Q: A lysine sits on one strand of this site, just past a short loop and near a glutamate. What protein is it part of?

A: The epsilon subunit of bacterial F1 ATP synthase. The binder is an antibody Fv, with its heavy chain (HC) and light chain (LC) each numbered sequentially. Residues without a chain label are the target's. Every structure and binding effect here comes from computation, not experiment.

Q: Take this target sequence: MNLQLITPESAIFKGEVSSVTLPGEMGQLTVLPGHTVLLAKLASGKAKFTAKEGEKVYTLGPGTLEVSNDKVTVLVASATAQ

And this binder as the first template: VH: EVQLVQSGPELKKPGASVKVSCKASGYSFAIMILNWVRQAPGQGLEWMGWIVVLFGLPTYADDFKGRFVFSLDTSVSTAYLQISSLKAEDTAVYYCEREFTPSNWGQGTLVTVSS VL: DIQVTQSPSSLSASVGDRVTITCITSTDSGKLLNWYQQKPGKVPKLLISGASTLQPGVPSRFSGSGSGTDFTLTISSLQPEDVATYYCLQDGLNLNTFGQGTKVEIK

This is the structural model for those sequences.
């Protein structure tokens, strides 16, 4: 499953991940490999994903999530590594 | 169901400008990431860059910094490629492509630059 | 400076042959490599994303493998409709780079 995390200033992360947990507008959501198509709004909050080099945690501003065919696109106003 | 429809072929003289359009339908334009790809006659594909629609954020490959400008009109769900100071070597098919799975390609726009 | 090199540049094979195309990147790509097919006179089509993920509607005779800098597209049994030029694309953090292409023909 591939994640791209993008802010207005730059692309923050692009790489293979085994899971992504995100602050959905209606609550926490987790995307795993094989997830169906999803379009969702993201609230400000903590994101966590498991990359090859280990677990990554970011504090996100609000934005959008798109999931299709194991590609996860996160477009957010800000992303700060924890 | 996603479609990218590009403007028709263009015949231009050296030194002129051209603006290629790419109109999206069947999906939310605002969350699209659109690539621009060039293919000169008989040659391979060249990635020119991309634009993140939500942010209006273009990124250009090094060879396309300068005369090539990506822009948007979100009111009509359309992306644009503008090429200024056209040269003969700009003769190519220009594609817009949606970064999504399955990916969607526009039909291509032939730009011919000839004296 | 990112370079992506495909080999071979062209090949000719018989129907039913196993075809292998390689793509070597100058920087570690992880699994961020895509394969595209362009049939003569047609627009390109995504076959494989993320090195090995087969796209919907793509025949199962196509497969991809590799990680890091060495990637392979395999056609297990070449069919007449597979006559095309194949491109790999390194999907980088800020920049993408196509390989030069591999033209596949039927003998």
């Amino acid at each position: 499953m591939n994640l791209q995390l993008i802010t207005p200033e730059s692309a923050i992360f692009k790489g293979e991940v085994s899971s992504v947990t995100l602050p959905g507008e209606m609550g926490q959501l987790t995307v795993l490999p094989g997830h169906t198509v999803l379009l969702a709004k993201l609230a400000s909050g903590k994101a966590k994903f498991t990359a090859k080099e280990g677990e990554k945690v970011y504090t996100l501003g609000p934005g959008t999530l798109e999931v299709s065919n194991d590609k996860v696109t996160v477009l957010v106003a800000s992303a700060t590594a924890q | 169901e996603v479609q990218l429809v590009q403007s028709g072929p263009e015949l231009k003289k050296p030194g002129a400008s051209v603006k290629v359009s790419c109109k999206a339908s069947g999906y939310s334009f605002a969350i699209m990431i659109l690539n621009w790809v060039r293919q000169a006659p008989g040659q391979g594909l060249e990635w020119m860059g991309w634009i993140v629609v939500l942010f209006g954020l273009p990124t250009y490959a090094d060879d396309f910094k300068g005369r090539f400008v990506f822009s948007l009109d979100t009111s009509v769900s359309t992306a644009y490629l503008q090429i200024s100071s056209l040269k003969a070597e700009d003769t190519a098919v220009y594609y817009c492509e949606r970064e999504f799975t399955p990916s969607n390609w526009g039909q291509g726009t032939l730009v011919t630059v000839s004296s | 400076d990112i370079q992506v090199t495909q080999s071979p540049s062209s090949l000719s094979a018989s129907v039913g042959d196993r075809v292998t195309i390689t793509c070597i990147t100058s920087t570690d790509s992880g699994k961020l490599l895509n394969w595209y097919q362009q049939k003569p006179g047609k627009v390109p089509k995504l076959l494989i994303s993320g090195a090995s993920t087969l796209q919907p509607g793509v025949p199962s005779r196509f497969s991809g493998s590799g990680s890091g800098t060495d990637f392979t597209l395999t056609i297990s049994s070449l069919q007449p409709e597979d006559v095309a030029t194949y491109y790999c694309l390194q999907d980088g953090l800020n920049l993408n780079t196509f390989g030069q292409g591999t033209k596949v023909e039927i003998k």

HC Glu99, in CDR-H3, packs and forms a salt bridge with Lys71. Is E99D an improvement or a regression?

A: A large predicted improvement, and the new template. Aspartate keeps the salt bridge and adds a hydrogen bond to Gln4, while HC Thr101 gains a backbone bond to Asn69. The shorter acid probably fits this polar spot better.

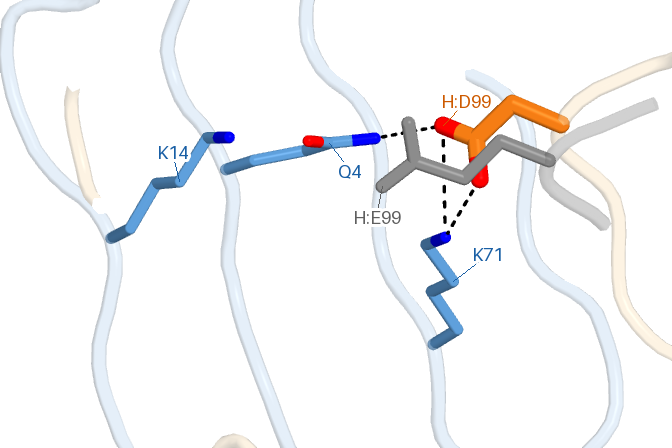
HC E99D beside Gln4, Lys14 and Lys71, with the old side chain gray, the new orange and target residues blue. Only one of the repeated predictions is pictured each time, with dashes for its possible hydrogen bonds; the discussion ignores those that don't recur across predictions.

Q: In CDR-H2, HC Leu54 touches Leu75, and HC Phe55 covers Ile6, Thr7, Pro8, Leu75 and Val76. LC Lys31 meets Glu16. Are HC L54I, HC F55L and LC K31L likely to strengthen binding?

A: No, they probably weaken it greatly, so the template stays. The complex cannot be modelled with confidence. Losing the broad aromatic ring is a plausible cause, but no swap is isolated.

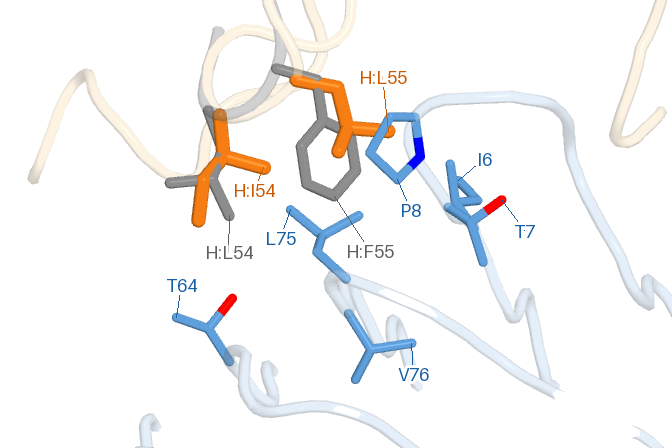
HC L54I and F55L overlaid on the template's pose, near Ile6, Pro8 and Leu75.

Q: HC Leu54 lies against Leu75, and HC Thr101 makes backbone bonds to Ser68 and Asn69. After HC L54M and T101F, is binding more or less avid?

A: More avid, the prediction says, and both carry forward. Methionine keeps Leu75, while phenylalanine retains the bonds and packs against Asn69 and Lys71. LC Asp28 also pairs with Lys52. Added burial may help, though the swaps share the credit.

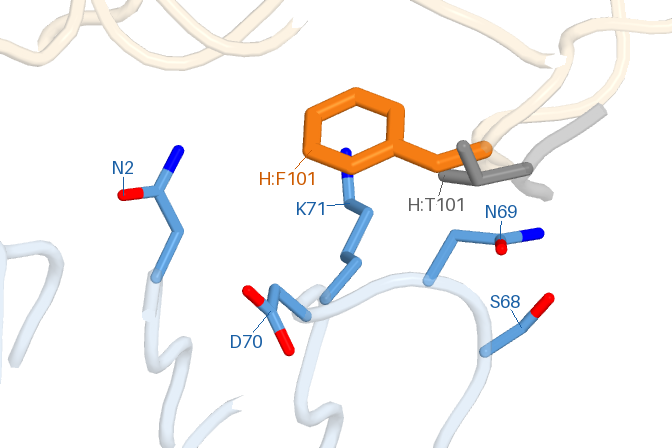
HC T101F near Ser68, Asn69 and Lys71.

Q: HC Phe100 rests on Glu66 and Ser68. Is F100A worth it?

A: Probably, yes. A gain is predicted, and it joins the template. Alanine only grazes Lys71. HC Met54 reaches Thr64 and LC Asn94 bonds to the Ala11 backbone, while contacts with Asn2, Gln4 and Ser68 lapse elsewhere. Removing the ring may let the interface resettle.

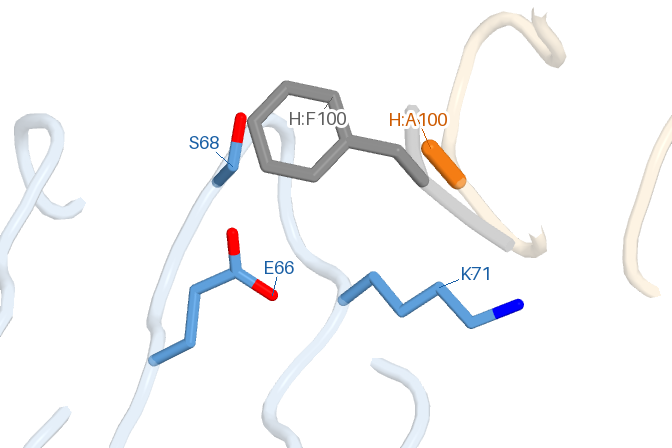
HC F100A near Glu66, Ser68 and Lys71.

Q: HC Ala30, HC Pro58 and LC Thr53 have no stable target contacts. Which direction does binding move with HC A30S, HC P58K and LC T53Y?

A: Upward in the prediction, so all three are kept. None makes a lasting contact, but CDR-H2 shifts: HC Val52 trades Leu75 for Ile6, HC Leu57 trades Pro8 for Glu9 and Ser10, and HC Met54 leaves Thr64. The benefit is presumably indirect.

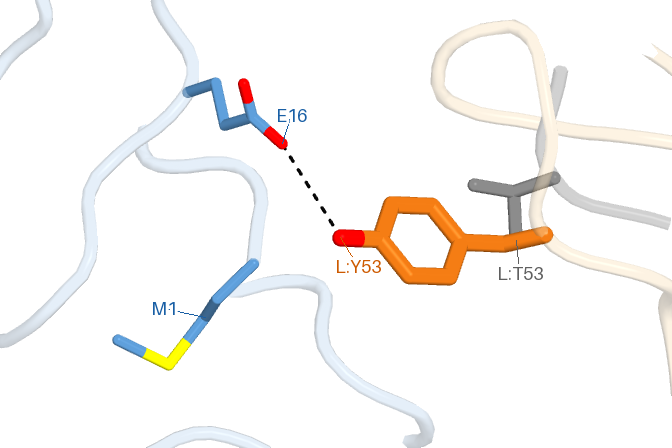
LC T53Y with Met1 and Glu16.

Q: HC Asp99 engages Gln4 and Lys71. HC Phe101 packs against Asn2 and Lys71 and bonds to Asn69 through the backbone. Are D99K and F101S an improvement or a regression?

A: A large predicted regression, and both are dropped. Lysine loses the aspartate's partners and approaches the like-charged Lys14. Serine keeps the backbone bond and adds a hydrogen bond to Asp70, but leaves Asn2 and Lys71. Charge reversal is a likely contributor.

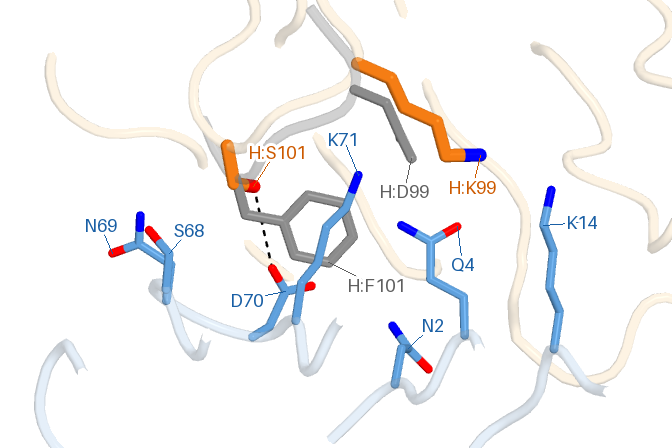
HC D99K and F101S near Gln4, Lys14, Asp70 and Lys71.

Q: HC Ile31 contacts Leu39, and LC Gly92 makes a backbone bond to Lys14. Are HC I31A and LC G92Y likely to strengthen binding?

A: No, they probably weaken it, and neither is kept. Alanine only brushes Leu39, Glu66 and Leu75, and tyrosine loses the backbone bond. Either loss could be responsible.

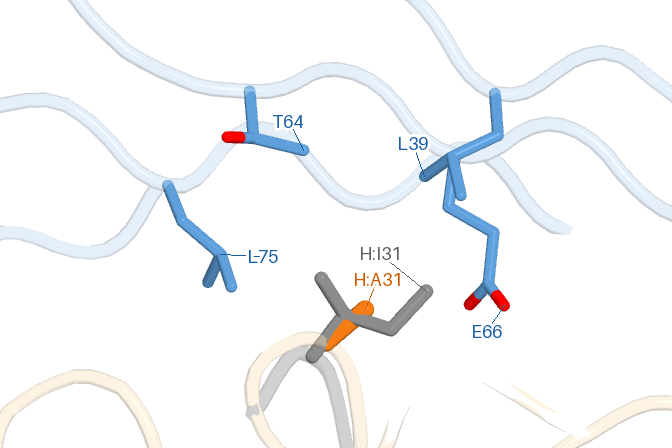
HC I31A near Leu39, Glu66 and Leu75.

Q: LC Leu93, in CDR-L3, lies across Ala11, Phe13 and Lys14. If LC L93K comes with HC I31S and D99L, at the Leu39 and Gln4/Lys71 contacts, is binding more or less avid?

A: Far less avid, by prediction, so the template stands. The lysine bonds to the Ile12 backbone, while the serine and leucine hardly reach the target. LC Asp91 picks up Lys71, but that apparently cannot offset the lost packing and the missing HC acid.

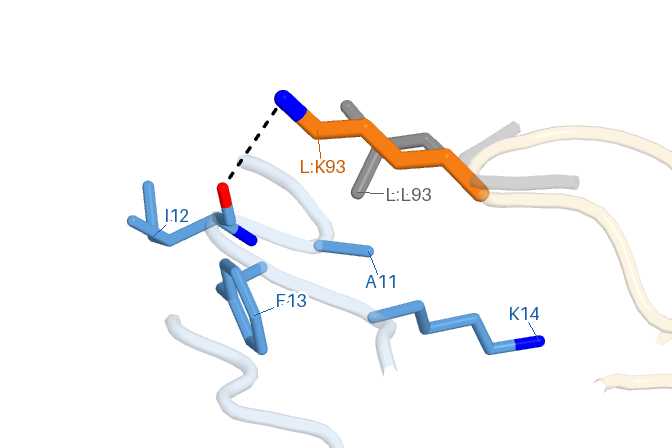
LC L93K along Ala11, Ile12, Phe13 and Lys14.

Q: HC Phe101 leans on Asn2 and Lys71, and HC Pro102 grazes Asn69. Are F101E and P102T worth it?

A: Probably not; binding is predicted to fall, and they are set aside. Glutamate keeps the Asn69 backbone bond but packs against Ser68 and Asn69, forming no salt bridge with Lys71. Threonine still only grazes Asn69. Lost nonpolar packing or a looser loop could explain it.

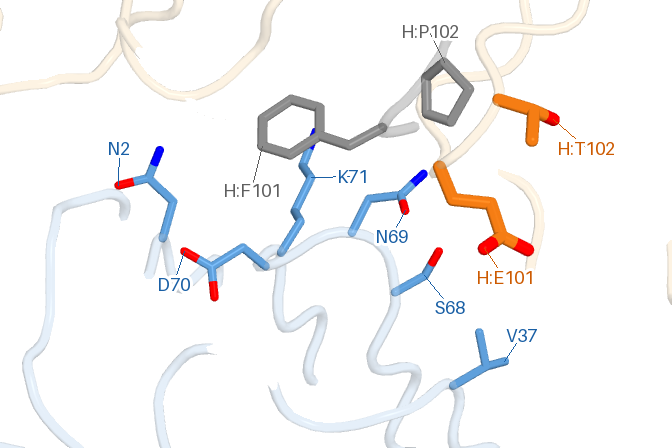
HC F101E and P102T near Ser68, Asn69 and Lys71.

Q: LC Pro56, in CDR-L2, just brushes Asn69. Which direction does binding move with P56R?

A: Nowhere; the prediction stays flat and proline remains. Arginine finds no steady partner, suggesting a peripheral position.

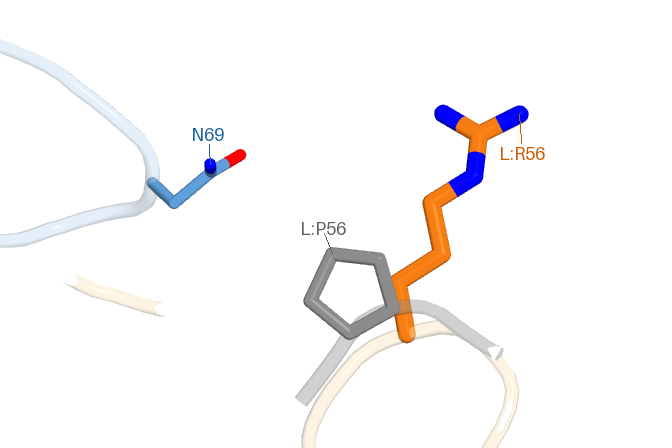
LC P56R near Asn69.

Q: HC Phe101 covers Asn2 and Lys71, LC Gly50 skims Asn2, and LC Leu93 covers Ala11, Phe13 and Lys14. Are HC F101Q, LC G50Y and LC L93R an improvement or a regression?

A: A predicted regression, so none is adopted. Glutamine still touches Lys71, its backbone bond moving to Ser68. Tyrosine hydrogen-bonds to Glu16 and the Met1 backbone, and arginine pairs with Glu53. These polar gains may not repay the loss of leucine's packing and of LC Leu32's contact with Lys14.

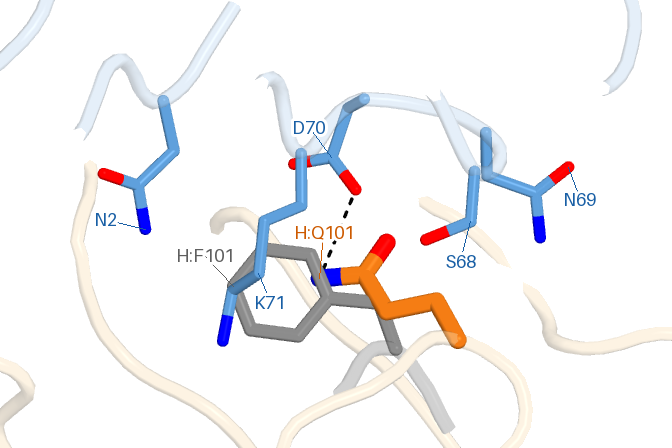
HC F101Q near Asn2, Ser68 and Lys71.

Q: HC Tyr27, in CDR-H1, packs and hydrogen-bonds with Glu66. Is Y27M likely to strengthen binding?

A: No, it is probably neutral, and tyrosine stays. Methionine scarcely reaches Glu66. The bond seems dispensable, perhaps because HC Arg98 also pairs with that glutamate.

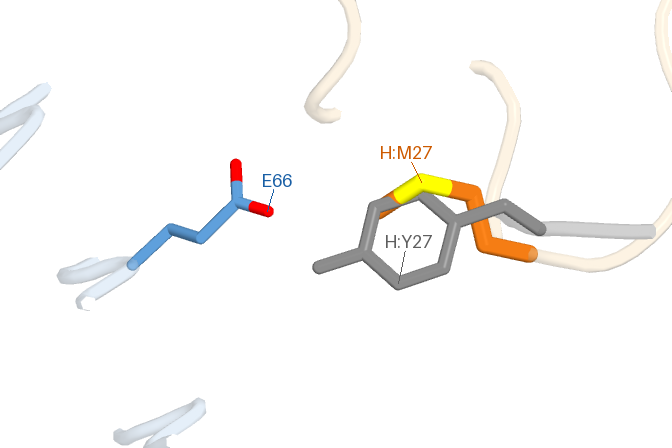
HC Y27M near Glu66.

Q: HC Ser30 has no lasting contact, and LC Gly92 bonds to Lys14. After HC S30A and LC G92D, is binding more or less avid?

A: Apparently neither; predicted binding is unchanged, as is the template. Alanine stays clear of the target. Aspartate preserves the backbone bond without adding a salt bridge, so its charge seems to go unused.

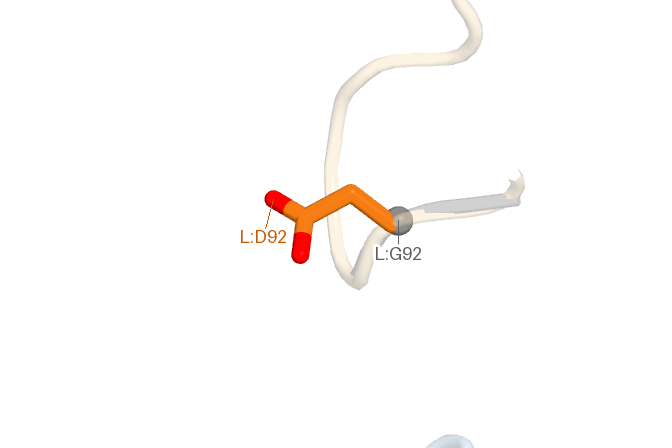
LC G92D, with no target residue close enough to draw.

Q: HC Phe101 meets Asn2, Asn69 and Lys71. Is F101Y worth it?

A: Not for binding; no change is expected, so phenylalanine stays. Tyrosine hydrogen-bonds to Asn2 and keeps Asn69 and Lys71. The new bond may merely repay the cost of taking a hydroxyl out of water.

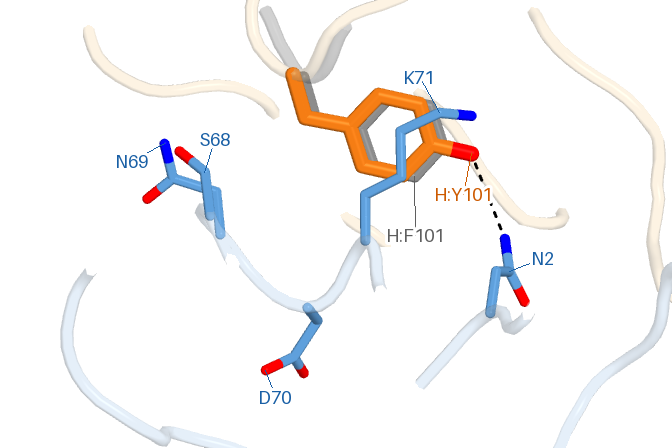
HC F101Y near Asn2, Asn69 and Lys71.

Q: LC Asp28, in CDR-L1, now only skims Lys52. Which direction does binding move with D28T?

A: It stays level in the prediction, and aspartate is retained. Threonine makes no stable contact, so the earlier salt bridge seems inessential.

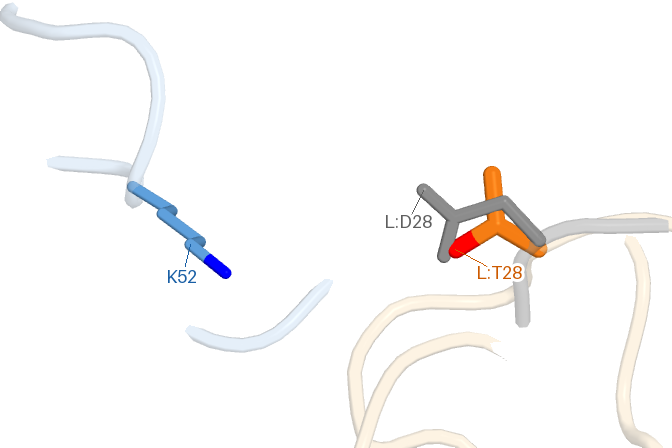
LC D28T near Lys52.

Q: Is HC F101V, replacing the ring against Asn2 and Lys71, an improvement or a regression?

A: Neither; it is predicted to perform on par, and the template holds. Valine packs against Asn69 and Lys71, with backbone bonds to Ser68 and Asn69. A smaller nonpolar side chain appears sufficient.

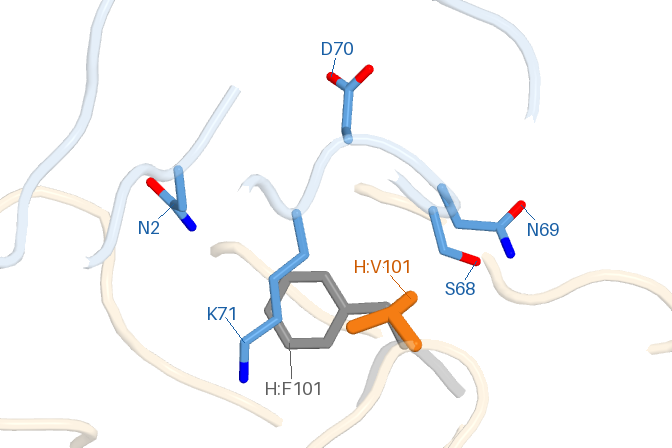
HC F101V near Ser68, Asn69 and Lys71.

Q: LC Gly92 holds Lys14 by a backbone bond. Is G92S likely to strengthen binding?

A: No, probably neutral, so glycine stays. The bond survives, as with aspartate but not tyrosine, suggesting room for modest side chains.

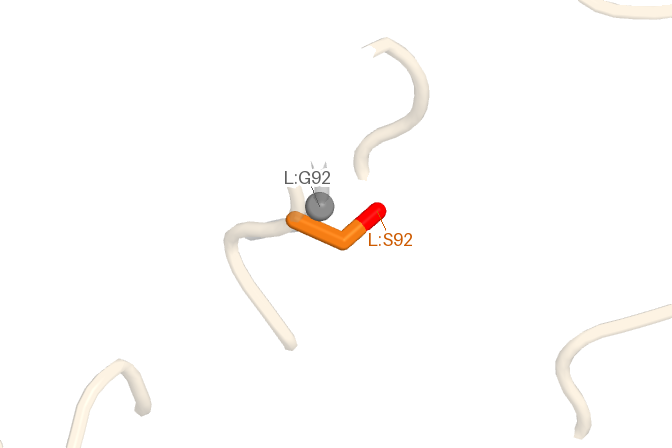
LC G92S, with no target residue near enough to show.

Q: Which design is best overall?

A: The template carrying HC A30S, L54M, P58K, E99D, F100A and T101F with LC T53Y. Its interface is confidently modelled, and it is predicted to bind far better than the start.

Its sequence: VH: EVQLVQSGPELKKPGASVKVSCKASGYSFSIMILNWVRQAPGQGLEWMGWIVVMFGLKTYADDFKGRFVFSLDTSVSTAYLQISSLKAEDTAVYYCERDAFPSNWGQGTLVTVSS VL: DIQVTQSPSSLSASVGDRVTITCITSTDSGKLLNWYQQKPGKVPKLLISGASYLQPGVPSRFSGSGSGTDFTLTISSLQPEDVATYYCLQDGLNLNTFGQGTKVEIK

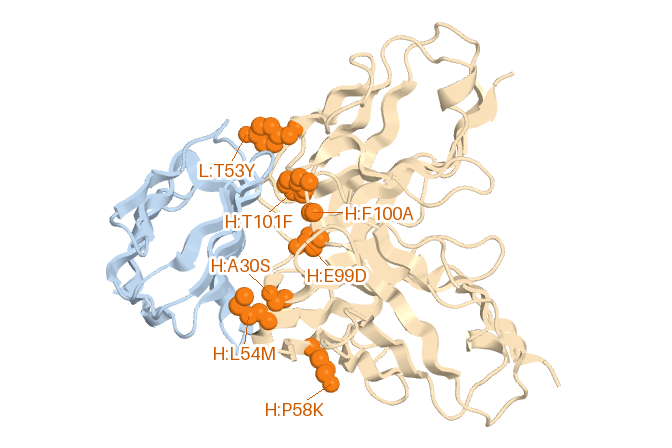
The final complex, target pale blue and binder pale orange, with changed side chains as orange spheres.

Q: What does this target want from a binder?

A: Most clearly, the predictions favor a short acid at HC 99, facing Gln4 and Lys71. They also favor alanine over phenylalanine at HC 100, and accept phenylalanine, tyrosine or valine at HC 101.

The modelled interface also rests on nonpolar packing by HC Phe55 and Met54 around Leu75, HC Ile31 on Leu39 and LC Leu93 on Phe13. HC Arg98 pairs with Glu66, and LC Asp91 with Lys14, whose backbone bond to LC 92 survives with glycine, serine or aspartate.

Avoid removing or reversing the charge at HC 99, shrinking HC 31 or 55, or placing a charge at HC 101 or LC 93, or a bulky ring at LC 92. Those cautions are tentative, since each comes from combined swaps.